Side-chain substitutions in a minibinder against a Novosphingobium transcriptional regulator

The site on this transcriptional regulator poses a mixed chemical problem. It is built largely from loops, in which aspartates, glutamates and exposed backbone lie beside aromatic rings, prolines and a methionine. A binder must accommodate charged and nonpolar surface within a short distance. All structures and binding effects here are model predictions, and experiments might show otherwise.

Target sequence: MPDPGLKIAQELMADADARHVIAELSCWYDDKIPYAREVARDIGMPVEQLRGILQRLIAGGYATYGPLFREDDGMPIGSSYWLTETGEQLRLVMPGFAQAVLSR

Starting binder sequence: HRKGRRSSEEQELRRLRRILRRIRRRIAQTERAIRRLESSGGDYDEDLLEQALAQRAELKRLERQYERAIERVEQ

Predicted structure:
């Protein structure tokens, strides 16, 4: 049987909107992780389209959905999405992202 | 050419150390959340405590991974 994760990775890399989401999504270690609606607004993408891309990222193991806690007192403040370590590695090898890093 | 190799290693160490500092900050945040949830006497969802404990465990695993990566580059 074919590995669905490999097919997902190929689909994501062929999709410019998916690459845009991967480039702009927070990493698992970032201090501030915006909500999905804030990400959609910031990149100029309908939230329904963003949600679809995020589900594909999760299916491939490139993103996760998890709880957010306020920094100073630990109060739960909701949930959001961020790149996993595997997702960050995918981002580092994307053609547009790698080119921007090299030019600096 | 020797300067470029040194600069590349320095850039990698700076990146790894920045990530490690952020991991440690997130561990501290998560530990504050765990303390709050445990001290609330069951006012919060038990699933949230379980999620926070799992998050801490994953962050500590990643902390060890990045500590080892820094050691490898420094050798």
């Amino acid at each position: 049987m074919p590995d669905p994760g490999l097919k997902i990775a190929q689909e994501l890399m062929a999709d410019a909107d998916a690459r845009h989401v991967i480039a702009e999504l927070s990493c698992w270690y970032d201090d501030k992780i915006p909500y999905a609606r804030e990400v959609a607004r910031d990149i100029g993408m309908p939230v329904e389209q963003l949600r679809g891309i995020l589900q594909r990222l999760i299916a491939g193991g490139y993103a996760t959905y998890g709880p957010l806690f306020r920094e100073d007192d630990g109060m739960p403040i909701g949930s959001s999405y961020w790149l996993t370590e595997t997702g960050e590695q995918l981002r580092l090898v994307m053609p547009g992202f790698a080119q921007a890093v090299l030019s600096r | 050419h020797r300067k470029g190799r040194r600069s590349s290693e320095e850039q990698e160490l700076r990146r790894l150390r920045r990530i490690l500092r952020r991991i440690r900050r997130r561990i501290a945040q998560t530990e504050r959340a765990i303390r709050r949830l445990e001290s609330s006497g069951g006012d919060y969802d038990e699933d949230l405590l379980e999620q926070a404990l799992a998050q801490r465990a994953e962050l500590k695993r990643l902390e060890r991974q990045y500590e080892r990566a820094i050691e490898r580059v420094e050798q």

The binder meets the site with two helices. Each mutant is made from the running best, initially the starting design, and compared with it. Substitutions always refer to the binder.

R36Q shortens and neutralizes a first-helix arginine that rests against the target's Met75. It is predicted to hurt binding severely and is discarded. The mutant has no reliable bound arrangement, so its contacts cannot be read; glutamine may offer too little surface to this loop.

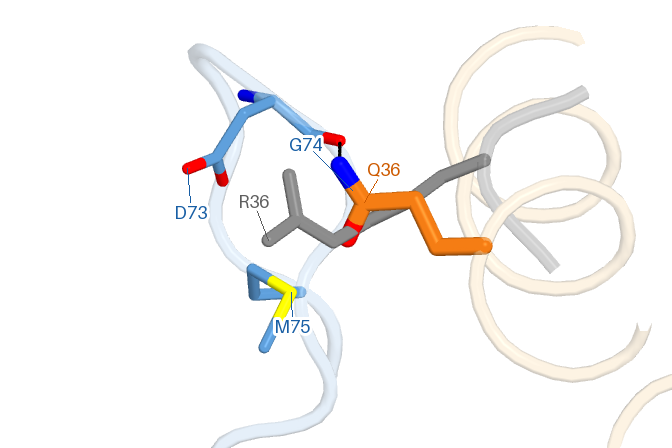
R36Q beside target Asp73, Gly74 and Met75, with the old side chain gray, the new one orange and target residues blue. These views use one predicted model apiece and draw its polar contacts as dashes; the text follows the consensus of the predictions, so the two can differ.

Q65E acidifies a second-helix glutamine that hydrogen-bonds to the target's Glu85. So edited, the binder is expected to bind about as strongly, and the running best stands. The hydrogen bond gives way to neighboring like charges, which suggests that this contact matters little.

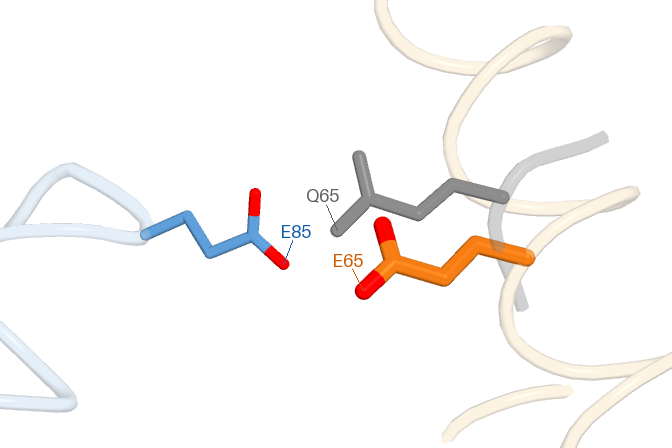
Q65E beside target Glu85.

Q55H places a ring on the second helix, where glutamine grazes the target's Pro67, Phe69 and Trp82. The predicted effect is a large impairment, and the mutant is dropped. No dependable complex emerges. A rigid ring may be harder to fit here than a flexible amide.

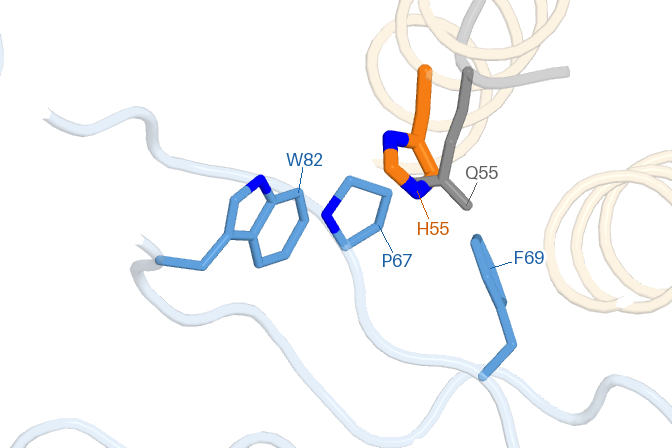
Q55H with target Pro67, Phe69 and Trp82.

Q51L replaces a second-helix glutamine lying against the target's Pro67. Relative to the running best, the mutant is a poorer predicted binder and is not kept. Leucine only skims the proline, although binder Arg36 gains a salt bridge to target Asp73. The branched side chain probably follows this surface less well, despite being more hydrophobic.

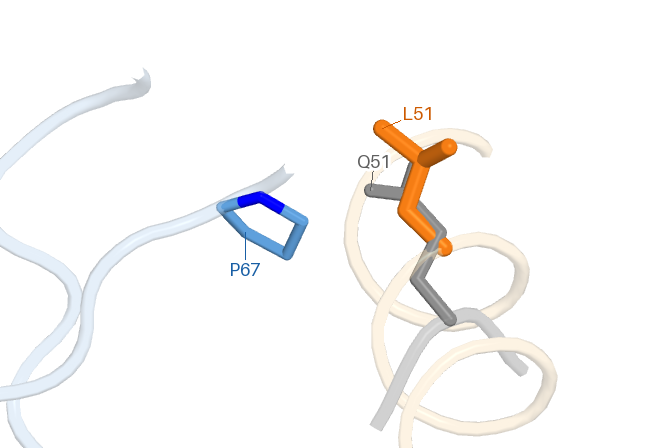
Q51L beside target Pro67.

A52P alters a second-helix alanine in contact with the target's Phe69. It hurts modelled binding greatly and is rejected. The binder's placement becomes uncertain, plausibly because proline lacks a backbone NH and distorts the helix where it approaches the target.

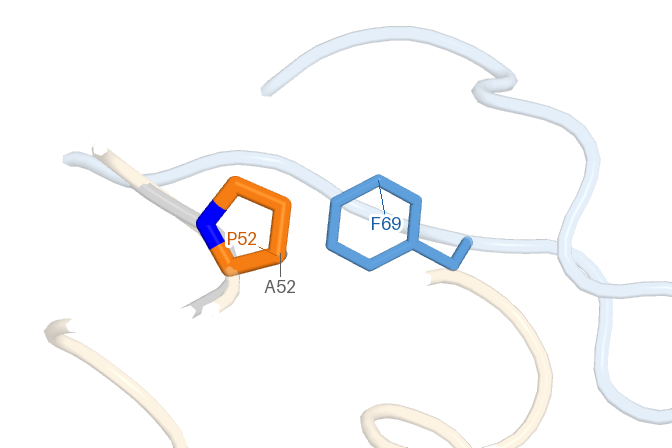
A52P, overlaid on the earlier design's pose, with target Phe69.

Q55F and L62Y together add aromatic rings to the second helix, where Gln55 brushes the target's Pro67, Phe69 and Trp82 and Leu62 leans on its Trp28. With both, the binder is expected to bind about as strongly, and neither is retained. Phe55 lies against Trp82, and Tyr62 spans Trp28 and Glu85. Binder Arg36 pairs with target Asp73, while binder Gln29 leaves target Glu71, so gains and losses may cancel.

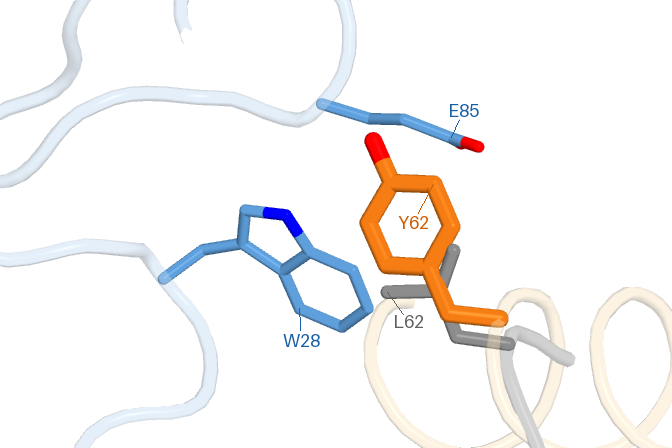
L62Y with target Trp28 and Glu85.

Q55F alone again replaces the glutamine lightly touching the target's Pro67, Phe69 and Trp82. A large impairment is predicted, and the running best is unchanged. The model finds no convincing complex, as with histidine. Tyr62 therefore appears to offset the ring at 55 in the double mutant, though the contacts do not establish how.

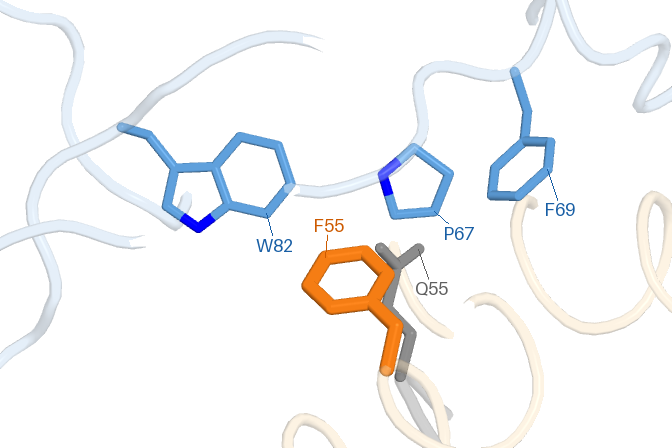
Q55F with target Pro67, Phe69 and Trp82.

R26K and A52M change both helices. Arg26 lies against the target's Tyr29 and hydrogen-bonds to its Asp30 backbone, while Ala52 meets its Phe69. Compared with the running best, this is a far poorer predicted binder, with no well-defined binding mode, and it is dropped. The loss of guanidinium hydrogen bonding, crowding by methionine, or both could be responsible.

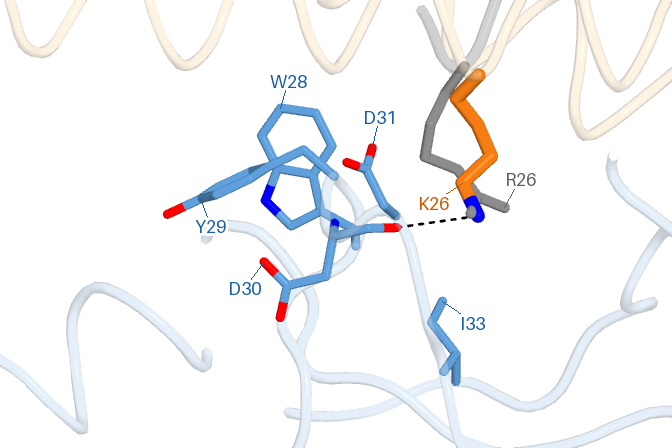
R26K with target Trp28, Tyr29, Asp30, Asp31 and Ile33.

Q29E and A33V fall on the first helix, where Gln29 contacts the target's Glu71 and Ala33 its Phe69 and Gly74. The pair is computed to hurt binding severely and is discarded. No trustworthy placement results. Glutamate could repel Glu71 and valine could crowd the loop, but their effects are not separated.

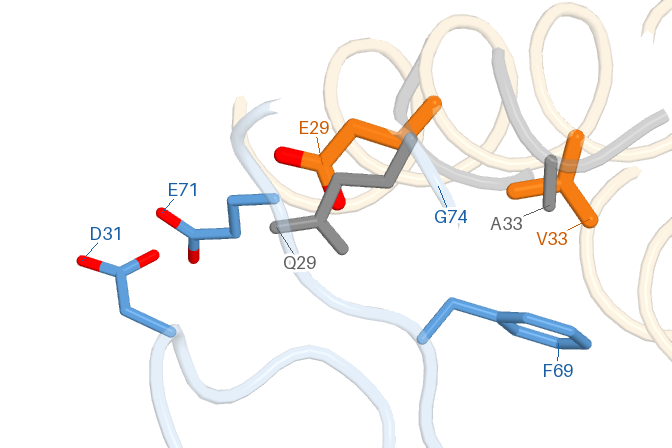
Q29E and A33V with target Asp31, Phe69, Glu71 and Gly74.

A33R puts a long cation in place of the alanine facing the target's Phe69 and Gly74. This binder is expected to bind much less strongly and is not kept. Its position on the target is unresolved, suggesting that there is too little room here even for a charge that complements the acidic loop.

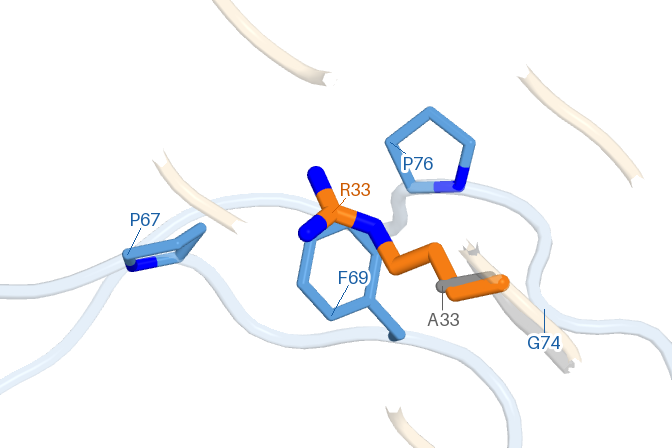
A33R, overlaid on the earlier design's pose, with target Pro67, Phe69, Gly74 and Pro76.

Q29R lengthens and charges the glutamine next to the target's Glu71. The prediction is an improvement, and the mutant becomes the running best. Arg29 runs along target Phe69, Arg70 and Glu71 and forms a salt bridge with the last. Binder Arg36 also pairs with target Asp73, and binder Gln55 hydrogen-bonds to the target's Pro67 backbone. Arginine probably suits this position by supplying both reach and opposite charge.

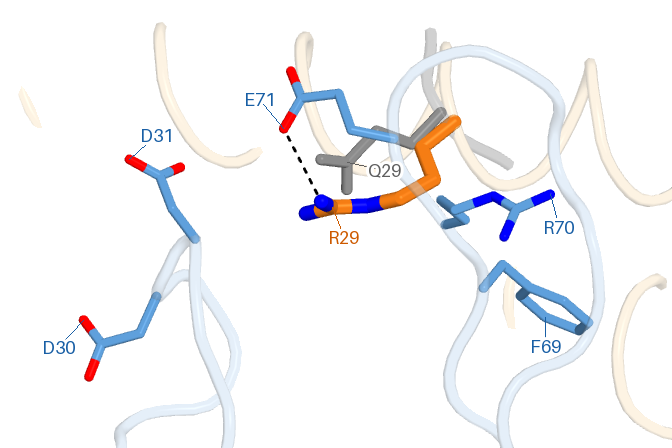
Q29R with target Asp30, Asp31, Phe69, Arg70 and Glu71.

I19W enlarges a first-helix isoleucine that sits against the target's Tyr29. Relative to the running best, it gives a far poorer predicted binder and is rejected. The complex cannot be modelled with confidence; the indole may be too bulky for the space beside the tyrosine.

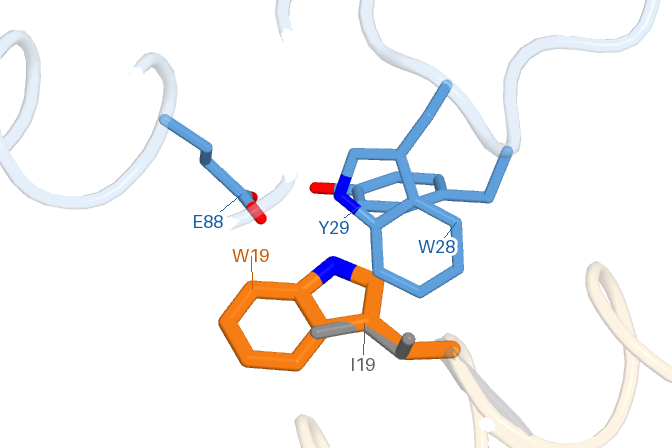
I19W, overlaid on the earlier design's pose, with target Trp28, Tyr29 and Glu88.

R36L and L48V shorten a side chain on each helix. Arg36 engages the target's Asp73 and Met75, and Leu48 covers its Pro67, Phe69 and Pro76. The pair is predicted to hurt binding and is dropped. Leu36 keeps Met75 but forfeits the salt bridge, and Val48 reaches only Pro76. Either loss may outweigh the new contacts of binder Arg26 with target Tyr29 and binder Tyr44 with target Pro76.

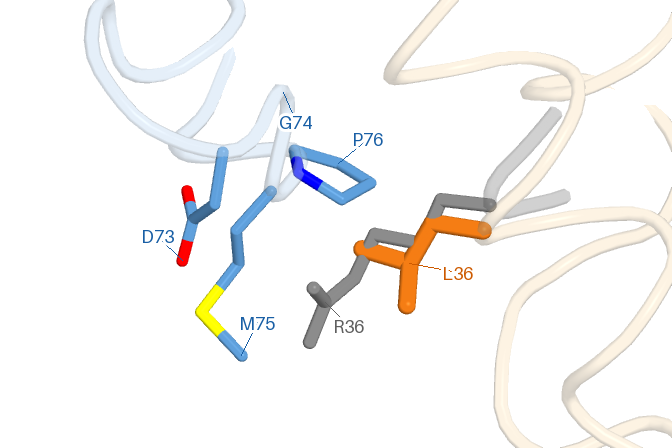
R36L with target Asp73, Gly74, Met75 and Pro76.

R25P removes a first-helix arginine that forms a salt bridge with the target's Asp31. The edited binder is expected to bind about as strongly, so Arg25 stays. Proline scarcely reaches Asp31, but binder Arg29 takes up the salt bridge and hydrogen-bonds to that residue's backbone, which may compensate. The contacts do not explain why the helix tolerates proline.

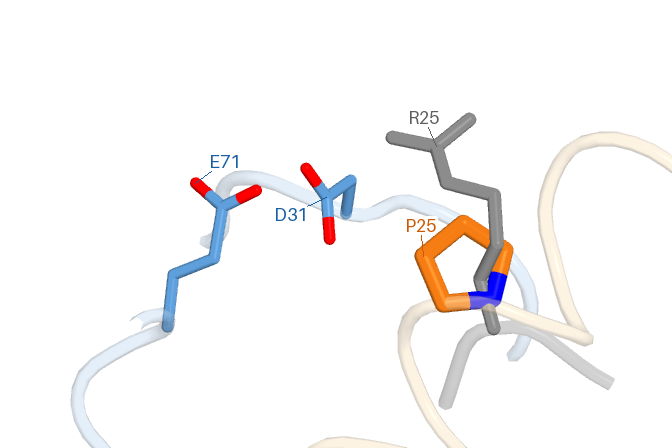
R25P with target Asp31 and Glu71.

R36Y puts an aromatic ring in place of the arginine that pairs with the target's Asp73 and rests on its Met75. An improvement is predicted, and this becomes the running best. Tyr36 lies across target Gly74, Met75 and Pro76. Binder Leu37 reaches Pro76, Arg26 meets target Tyr29, and Arg29 hydrogen-bonds to the target's Asp31 backbone, while Gln55 loses its backbone bond. Broad, flat coverage of the loop seems to be worth more than the salt bridge.

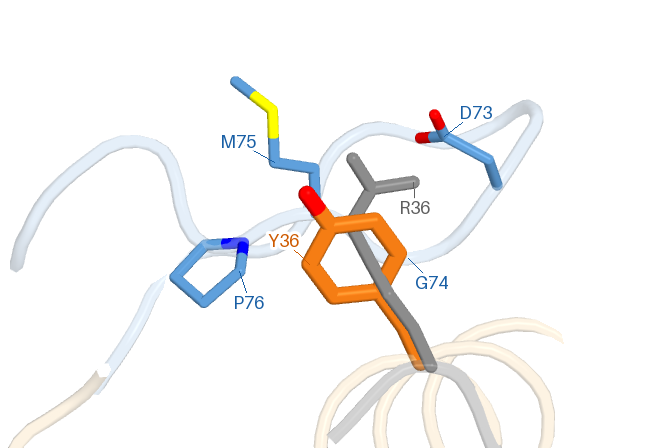
R36Y with target Asp73, Gly74, Met75 and Pro76.

A33G and L62N trim the alanine touching the target's Phe69 and Gly74 and make polar the leucine touching its Trp28 and Glu85. Relative to the running best, the mutant is a better predicted binder, and both substitutions are carried forward. Gly33 makes little contact, and Asn62 keeps only Trp28. However, binder Arg26 now reaches target Trp82, Leu37 meets target Phe69, and Arg29 hydrogen-bonds to the Phe69 backbone. Removing the methyl group may let the helix settle closer, but neither substitution is tested alone.

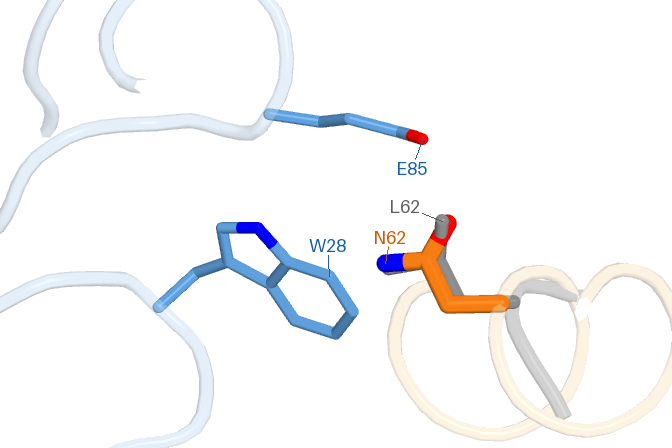
L62N with target Trp28 and Glu85.

R32K and Y36K introduce lysines on the first helix, where Arg32 hydrogen-bonds to the target's Glu71 backbone and Tyr36 covers its Asp73 through Pro76. Together they hurt modelled binding and are discarded. Lys32 preserves its hydrogen bond, whereas Lys36 touches only Gly74 and Met75. Binder Arg29 gains contact with target Arg70 but loses its bond to the Phe69 backbone. Reduced loop coverage is a plausible cause, though Lys32 may contribute.

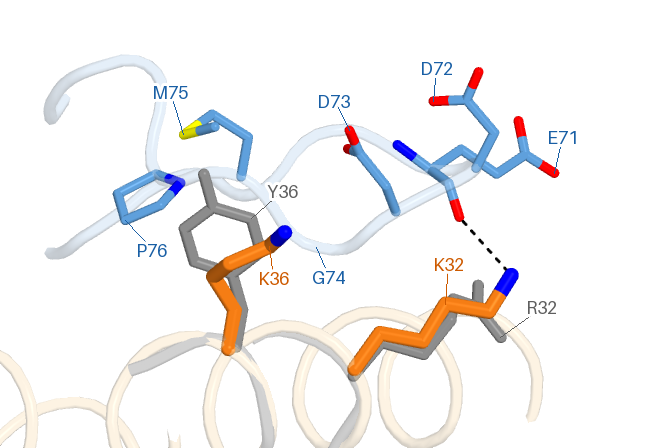
R32K and Y36K with target Glu71, Asp72, Asp73, Gly74, Met75 and Pro76.

Q51E charges the glutamine against the target's Pro67. With this substitution the binder is expected to bind about as strongly, and Gln51 is retained. Glutamate keeps the proline contact that leucine largely lost, suggesting that shape matters more than charge here.

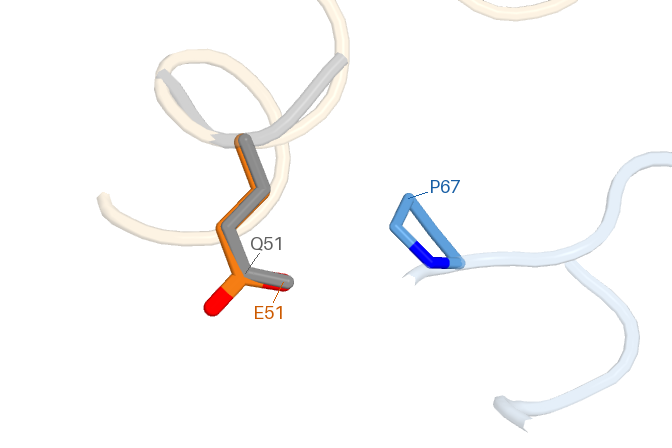
Q51E beside target Pro67.

The best design overall carries Q29R, A33G, R36Y and L62N. It is predicted to bind far better than the starting design, with a confidently modelled interface.

Final binder sequence: HRKGRRSSEEQELRRLRRILRRIRRRIARTERGIRYLESSGGDYDEDLLEQALAQRAELKRNERQYERAIERVEQ

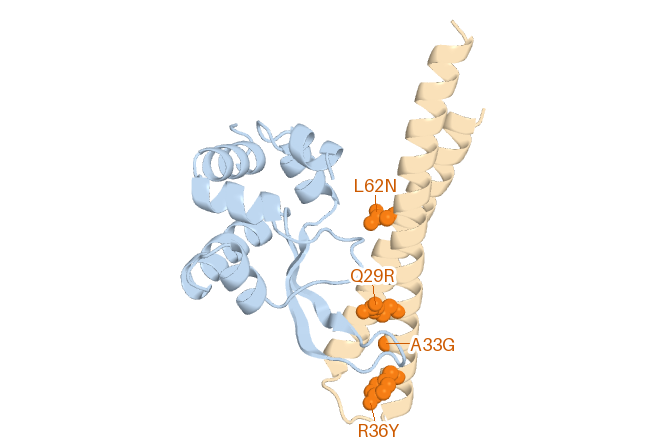
The final complex, with the target pale blue, the binder pale orange and side chains that differ from the start as orange spheres.

The predictions favor a binder that closely follows the target segment from Pro67 to Pro76. The clearest preferences are arginine at binder position 29, pairing with target Glu71, and tyrosine at 36, lying flat across the loop. Small residues appear to suit 33 and 52, both near target Phe69, while Leu37 and Leu48 supply nonpolar cover and position 51 accepts glutamine or glutamate. Around the target's Trp28 to Asp31, the favored design uses binder Ile19, Ile23, Asn62 and Tyr66 for packing and arginines at 22, 25 and 26 for polar contacts, although the charge at 25 and the hydrogen bond at 65 seem dispensable.

The predictions disfavor tryptophan at 19, arginine at 33, leucine at 51, proline at 52, glutamine at 36 and a ring introduced alone at 55. Acid at 29, lysine at 26, valine at 33 or 48, methionine at 52, and leucine or lysine at 36 are also suspect, but only on the evidence of double mutants.